Q: The target is a DUF5606 domain-containing protein from Chitinophagaceae: MVYSKLISITGLPGLFEMVGSKTDGAIVRSLEDKTTKFVSSRVHNFSHLESIEVYTVRENVNLVEVFQAMDKSKEKVPAENDAKAVKAYFEKVYADMDFDRVYASDMKKMVKWFNILKANAVELKLSEEETEENEG

The starting binder is this nanobody, numbered sequentially along its chain: QVQLQESGGGLVQAGGSLRLSCAASGNVSSISRMGWYRQAPGKEREFVAGIKGGDTFYADSVKGRFTISRDNAKNTVYLQMNSLKPEDTAVYYCAAVDRRFNNRYWGQGTQVTVSS

This is the structural model for those sequences.
């Protein structure tokens, strides 16, 4: 299961793997229960995890870097619904995060998604997209 | 965080028209999709229309009667509602979706009442 194929869908909990595209939506597989279904893009918005950036007090970083920091940390991941604990956790684990622009709802999703990614043994790595050095 | 403010609701006779507006403020650069939902008393909030980039989407019950449009410079969406029916009576909510985390933000709603 590849990080680059993972999406979130408005109104549906959890994370999904995009299995196929159609003109009016996508066929997706739930990471939580492994069921496959069609989801309409008419009603739902899809967001690819690997294109998500997180505000920092310096330059923005890809969300995968936050997940990597969470994976390396010895700090216990808090319950996602405990907003105070979640913020305190990120203040320790990713101190450069811009807490004025990264909201509690964003951090709650980071915790929820991290737990799903770990439960599914997803490698926390972006797809290859860099320009080769032998070309300009 | 994104704030949404609806306007343009009111009372109208069946067959009439209304135009709703929804102005977005705050961190508007992260908005990927905006739209309209409605909720009649005792019913679930239901999708009415959406706009993402240049693409528009409509519930079957409003196709051909309602038109969603967007002024990107003003971060404002509009819902032109024509040929209104009593069953269109509801509180209309503006919604915006953050392209990063798919968080959905709601306005306070505006009442539309269609009398026969």

A: All structures and binding effects here are computed, not measured.

Q: Does the design with R99E and F101A lose affinity for the target?

A: Yes, a large loss is predicted. In the binder's CDR3, R99 only grazes target S47, but F101 nestles among target I52, L63, D106, K109, M110 and W113. Alanine would probably leave that largely hydrophobic pocket empty, though no reliable pose emerges and the charge reversal may also matter.

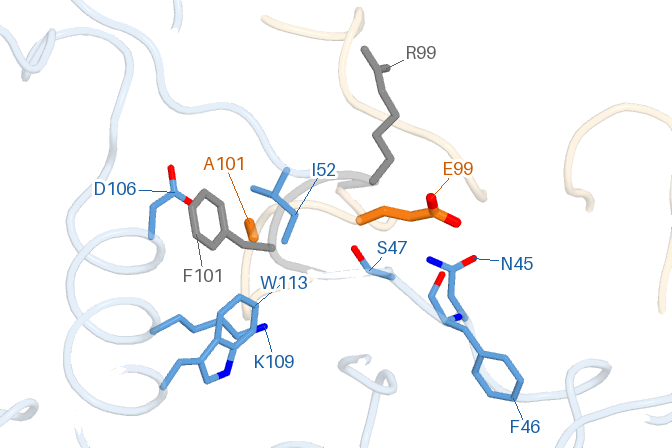
F101A and R99E overlaid on the parent's pose, with old side chains gray, new ones orange, and target residues, including S47, I52 and W113, blue. In every panel, a dashed line is a polar contact in that particular model; a bond that most other predictions lack is treated as absent in the text.

Q: We are choosing designs to keep, so should R33S with F57L bind worse than the parent?

A: Yes, it is expected to bind far worse. R33 in CDR1 hydrogen-bonds to the backbone of target S41 and R42, while F57 in CDR2 rests against that same R42. Serine is probably too short for those bonds, but the design cannot be placed confidently, and neither mutation can be blamed alone.

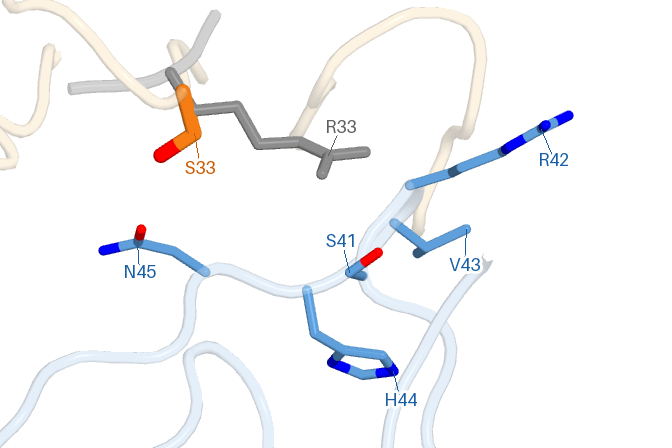
R33S beside target residues S41 to N45.

Q: Summarise what N27K does to binding.

A: Predicted binding is sharply reduced. N27 in CDR1 hydrogen-bonds to target Y103. Lysine may disturb that contact in this parent, but with no dependable pose, the size of the drop is unexplained.

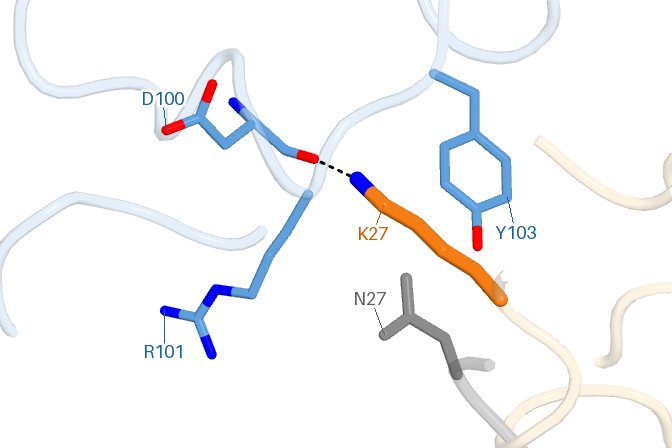
N27K near target D100, R101 and Y103.

Q: Would the nanobody bind better or worse after F101M?

A: Far better, by prediction, and this becomes the parent. Methionine keeps the packing against target L63, D106, K109, M110 and W113 and the backbone hydrogen bond to K109, giving up I52. Elsewhere, binder F47 gains contact with target R42 and binder R100 with target Y103, while binder N102 loses target T10. A flexible hydrophobic chain may settle into the pocket more comfortably than the rigid ring.

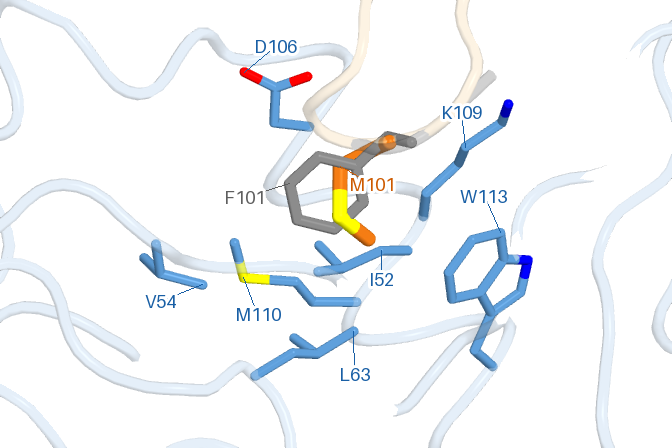
F101M among target I52, L63, K109, M110 and W113.

Q: Does N27K with R104Q undermine what the parent does well?

A: No, it builds on it, improving predicted binding, and both mutations carry forward. In this parent, N27 only brushes target Y55 and Y103, whereas K27 lies against Y103. In CDR3, R104 skims target T10 and G11, whereas Q104 packs against T10. Binder Y37 and R100 gain hydrogen bonds to the target backbone at V43 and R101, respectively. Since N27K alone is harmful in the starting design, either its effect depends on context or R104Q outweighs it.

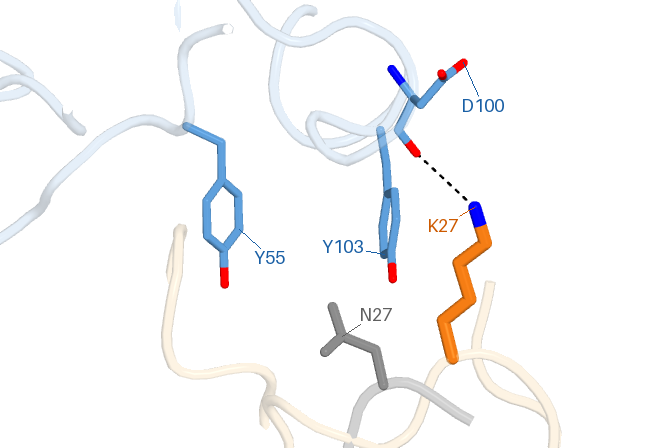
N27K beside target Y55, D100 and Y103.

Q: Before I order F57W with N102T, does the pair hurt binding?

A: Yes, predicted binding suffers badly, with no convincing pose. F57 leans on target R42. N102 in CDR3 hydrogen-bonds to both backbone and side chain of target S8 and N45, and its own backbone bonds to target K109. Threonine lacks the amide that probably sustains this network, though tryptophan's bulk could contribute too.

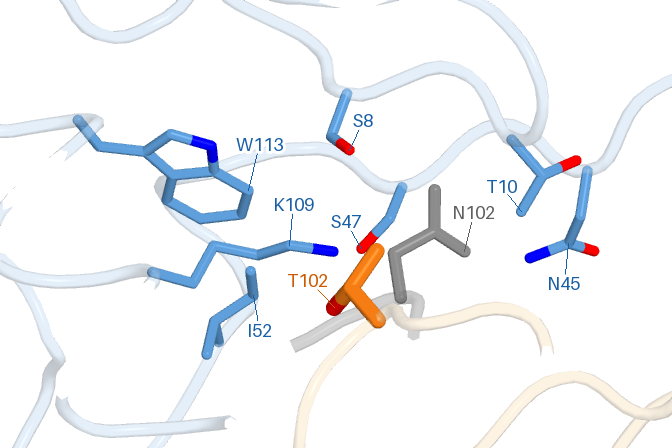
N102T overlaid on the parent's pose near target S8, N45, S47 and K109.

Q: Does the design with K27R and N103Y lose affinity?

A: Yes, computed affinity falls steeply. R27 contacts target Y103 just as lysine does. In CDR3, however, N103 hydrogen-bonds to target D106 and K109, and tyrosine trades those bonds for packing against target S105. Losing polar contacts with that charged helix seems the likelier cause, despite a new hydrogen bond from binder Q104 to target T10, but the two effects are not separated.

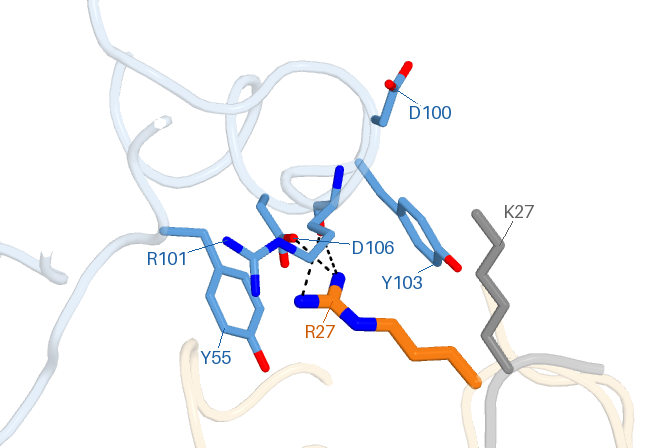
K27R near target Y55, R101 and Y103.

Q: Should R100P with Q104L bind worse than the parent?

A: Yes, far worse in the prediction. R100 in CDR3 forms a salt bridge with target D106, hydrogen-bonds to the backbone of target R101, and lies against target Y55 and Y103. Proline removes the charge and constrains the loop, while leucine removes a polar group beside target T10. Either could matter, and the design's placement is uncertain.

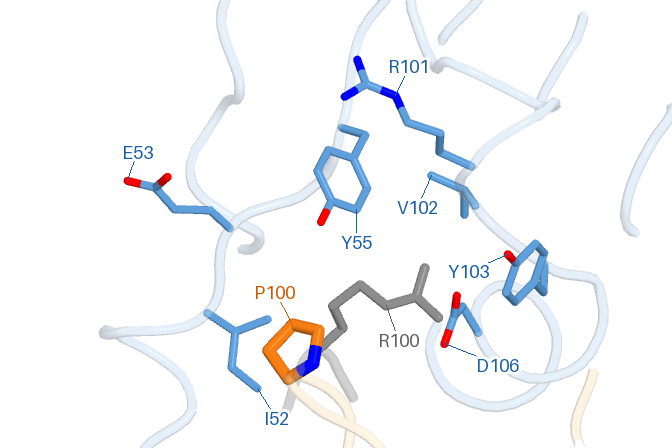
R100P near target Y55, R101, Y103 and D106.

Q: Sum up the binding consequence of K27Y with F57M.

A: Modelled binding is enhanced, making this the parent. The partners stay the same: binder position 27 meets target Y103, and binder position 57 meets target R42. Tyrosine may offer a broader surface to the target's ring, and methionine may mould itself along the arginine, but the contacts don't reveal which helps.

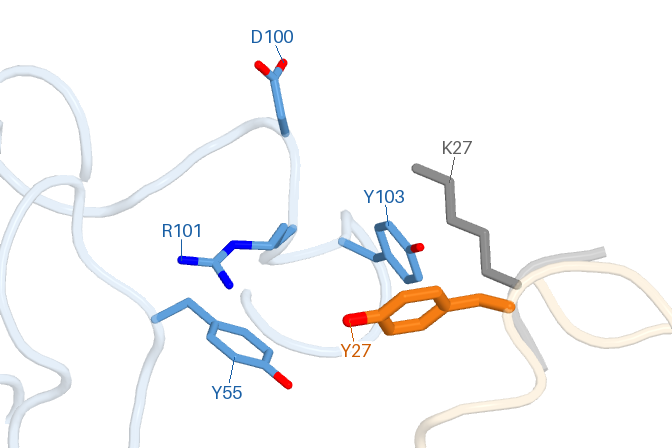
K27Y beside target Y55, R101 and Y103.

Q: Would binding be better or worse after V97Q with M101F?

A: Much worse, the prediction suggests, with no trustworthy pose. V97 in CDR3 sits against target T10 and N45, where the longer, polar glutamine may not fit. M101F puts the ring back at the pocket around target L63, M110 and W113, reversing an earlier gain. Both plausibly contribute.

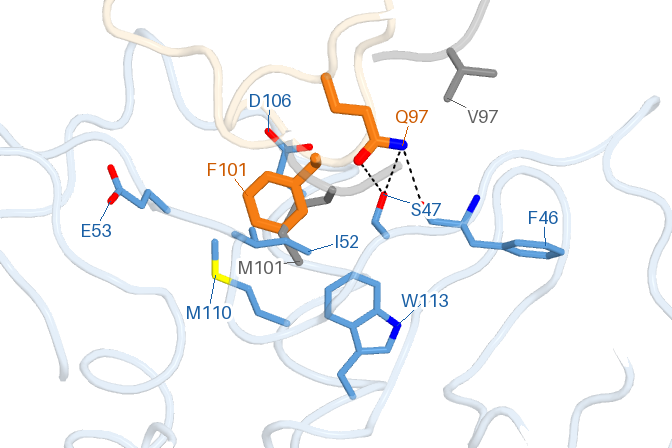
M101F and V97Q with target S47, I52, M110 and W113.

Q: Does R100H with N102Y undermine the parent's strengths?

A: Yes, it is predicted to undermine them severely. Histidine is shorter than arginine and mostly neutral, so it probably loses the salt bridge to target D106. Tyrosine seems too bulky to reproduce asparagine's bonds to target S8 and N45. Both ideas are inferences, as the design has no clear placement.

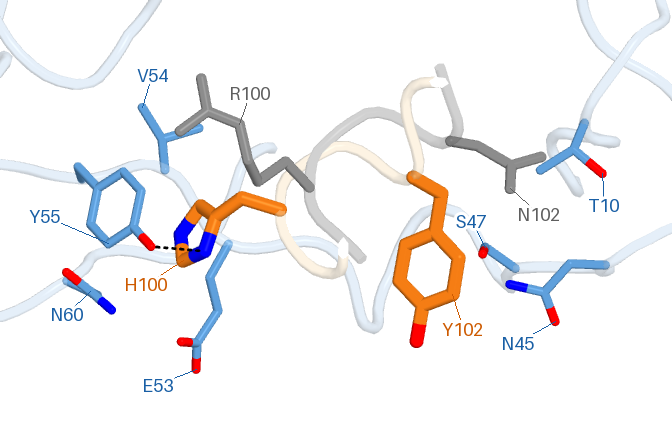
N102Y and R100H near target T10, N45, S47 and Y55.

Q: Before R33K with R100V goes on the order sheet, does it hurt binding?

A: Yes, expected binding suffers greatly, and the pose is unresolved. In this parent, R33 hydrogen-bonds to the backbone of target S41, R42 and H44 and touches N45, a spread that lysine's single amino group may not cover. Valine at binder position 100 cannot form the salt bridge to target D106. Each mutation's share is unknown.

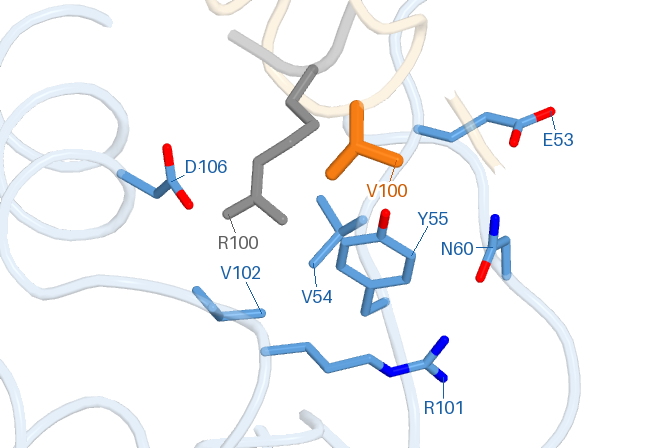
R100V near target Y55, R101 and D106.

Q: Does K52M with R100K cost affinity?

A: Yes, much of the predicted affinity is lost, and no firm pose remains. K52 in CDR2 donates a hydrogen bond to target N45, which methionine's side chain cannot do. R100K keeps the charge but may not reach target D106 and the R101 backbone together. With both changed, it remains open whether lysine alone could serve.

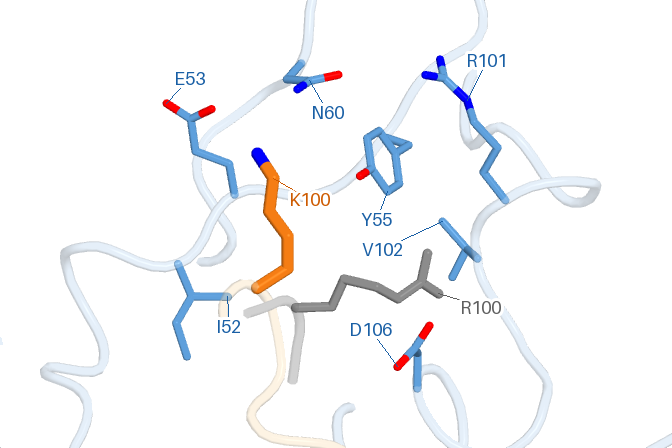
R100K near target Y55, R101 and D106.

Q: In deciding what to keep, should I expect N102T alone to bind worse than the parent?

A: Yes, far worse by prediction, and it cannot be positioned reliably. This isolates binder N102, which bonds to target S8 and N45 and rests on S47. Threonine is polar too, but its short, branched side chain probably cannot match the way an amide donates and accepts several hydrogen bonds at once.

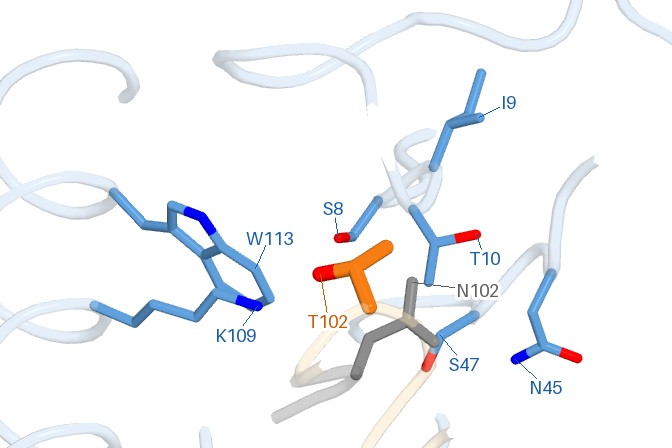
N102T overlaid on the parent's pose beside target S8, T10, N45 and S47.

Q: Summarise the effect of M101Y with N102L.

A: Computed binding is greatly reduced, leaving the new contacts uncertain. Leucine is close to asparagine in size, but its side chain cannot hydrogen-bond to target S8 or N45. Tyrosine brings a rigid ring and a hydroxyl to methionine's place by target L63, M110 and W113. Either might account for the loss.

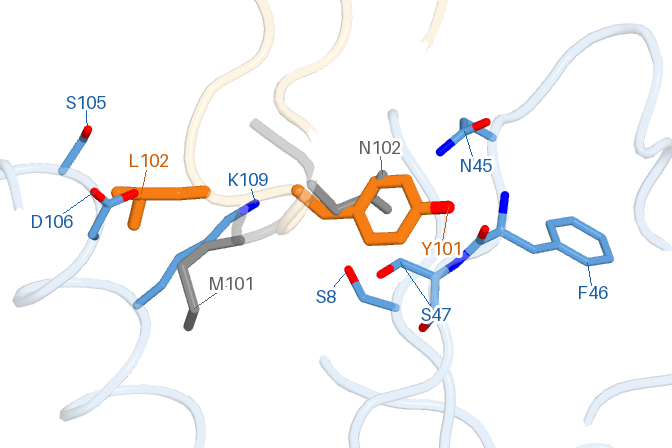
N102L and M101Y overlaid on the parent's pose near target S8, N45, D106 and K109.

Q: Would the nanobody bind better or worse after Y27L?

A: Neither, as predicted binding is similar, so the parent keeps Y27. Leucine also packs against target Y103, suggesting that a nonpolar surface suffices here without an aromatic ring.

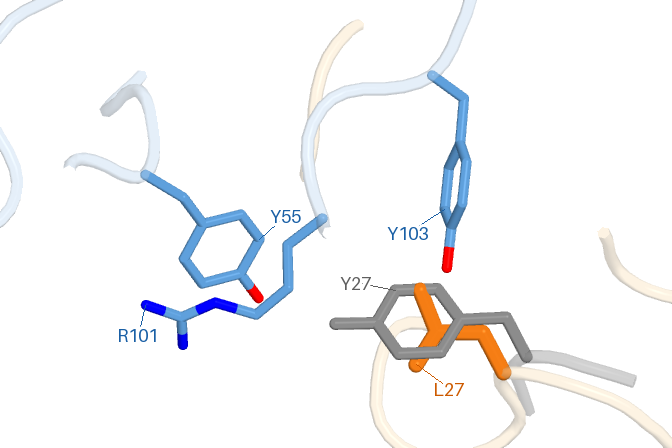
Y27L beside target Y55, R101 and Y103.

Q: Which design is best overall?

A: The one carrying N27Y, F57M, F101M and R104Q. It has a confidently modelled interface and is predicted to bind far better than the start: QVQLQESGGGLVQAGGSLRLSCAASGYVSSISRMGWYRQAPGKEREFVAGIKGGDTMYADSVKGRFTISRDNAKNTVYLQMNSLKPEDTAVYYCAAVDRRMNNQYWGQGTQVTVSS

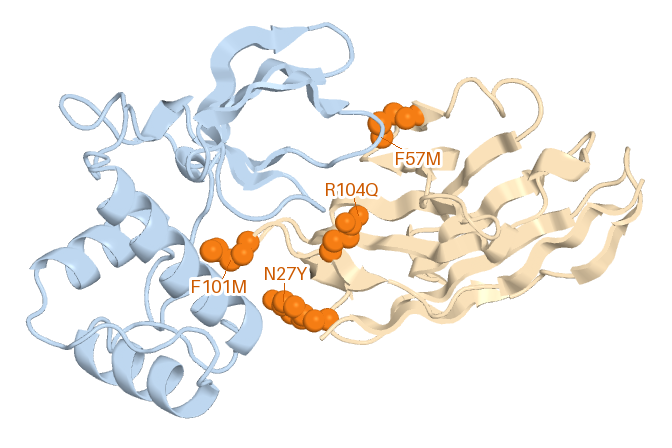
The final complex, with the target pale blue, the binder pale orange, and side chains that differ from the start as orange spheres.

Q: What does this target want from a binder?

A: The predictions favor an interface built around CDR3. The clearest preferences are flexible, hydrophobic methionine at binder position 101, against target L63, M110 and W113, and asparagine at 102, bonding to target S8 and N45. Paired mutations also support keeping binder R100 for target D106, binder N103 for target D106 and K109, and compact V97.

Outside CDR3, they favor retaining hydrogen-bond donors R33 and K52 for the target's S41 to N45 loop, again on paired evidence. Binder position 27 suits tyrosine or leucine against target Y103. Binder M57, by target R42, and Q104, by target T10, belong to improved designs, though neither is isolated.

The predictions argue against a ring at binder position 101, shortening the arginines at 33 and 100, or replacing the amides at 102 and 103. Even polar threonine is a poor substitute at 102.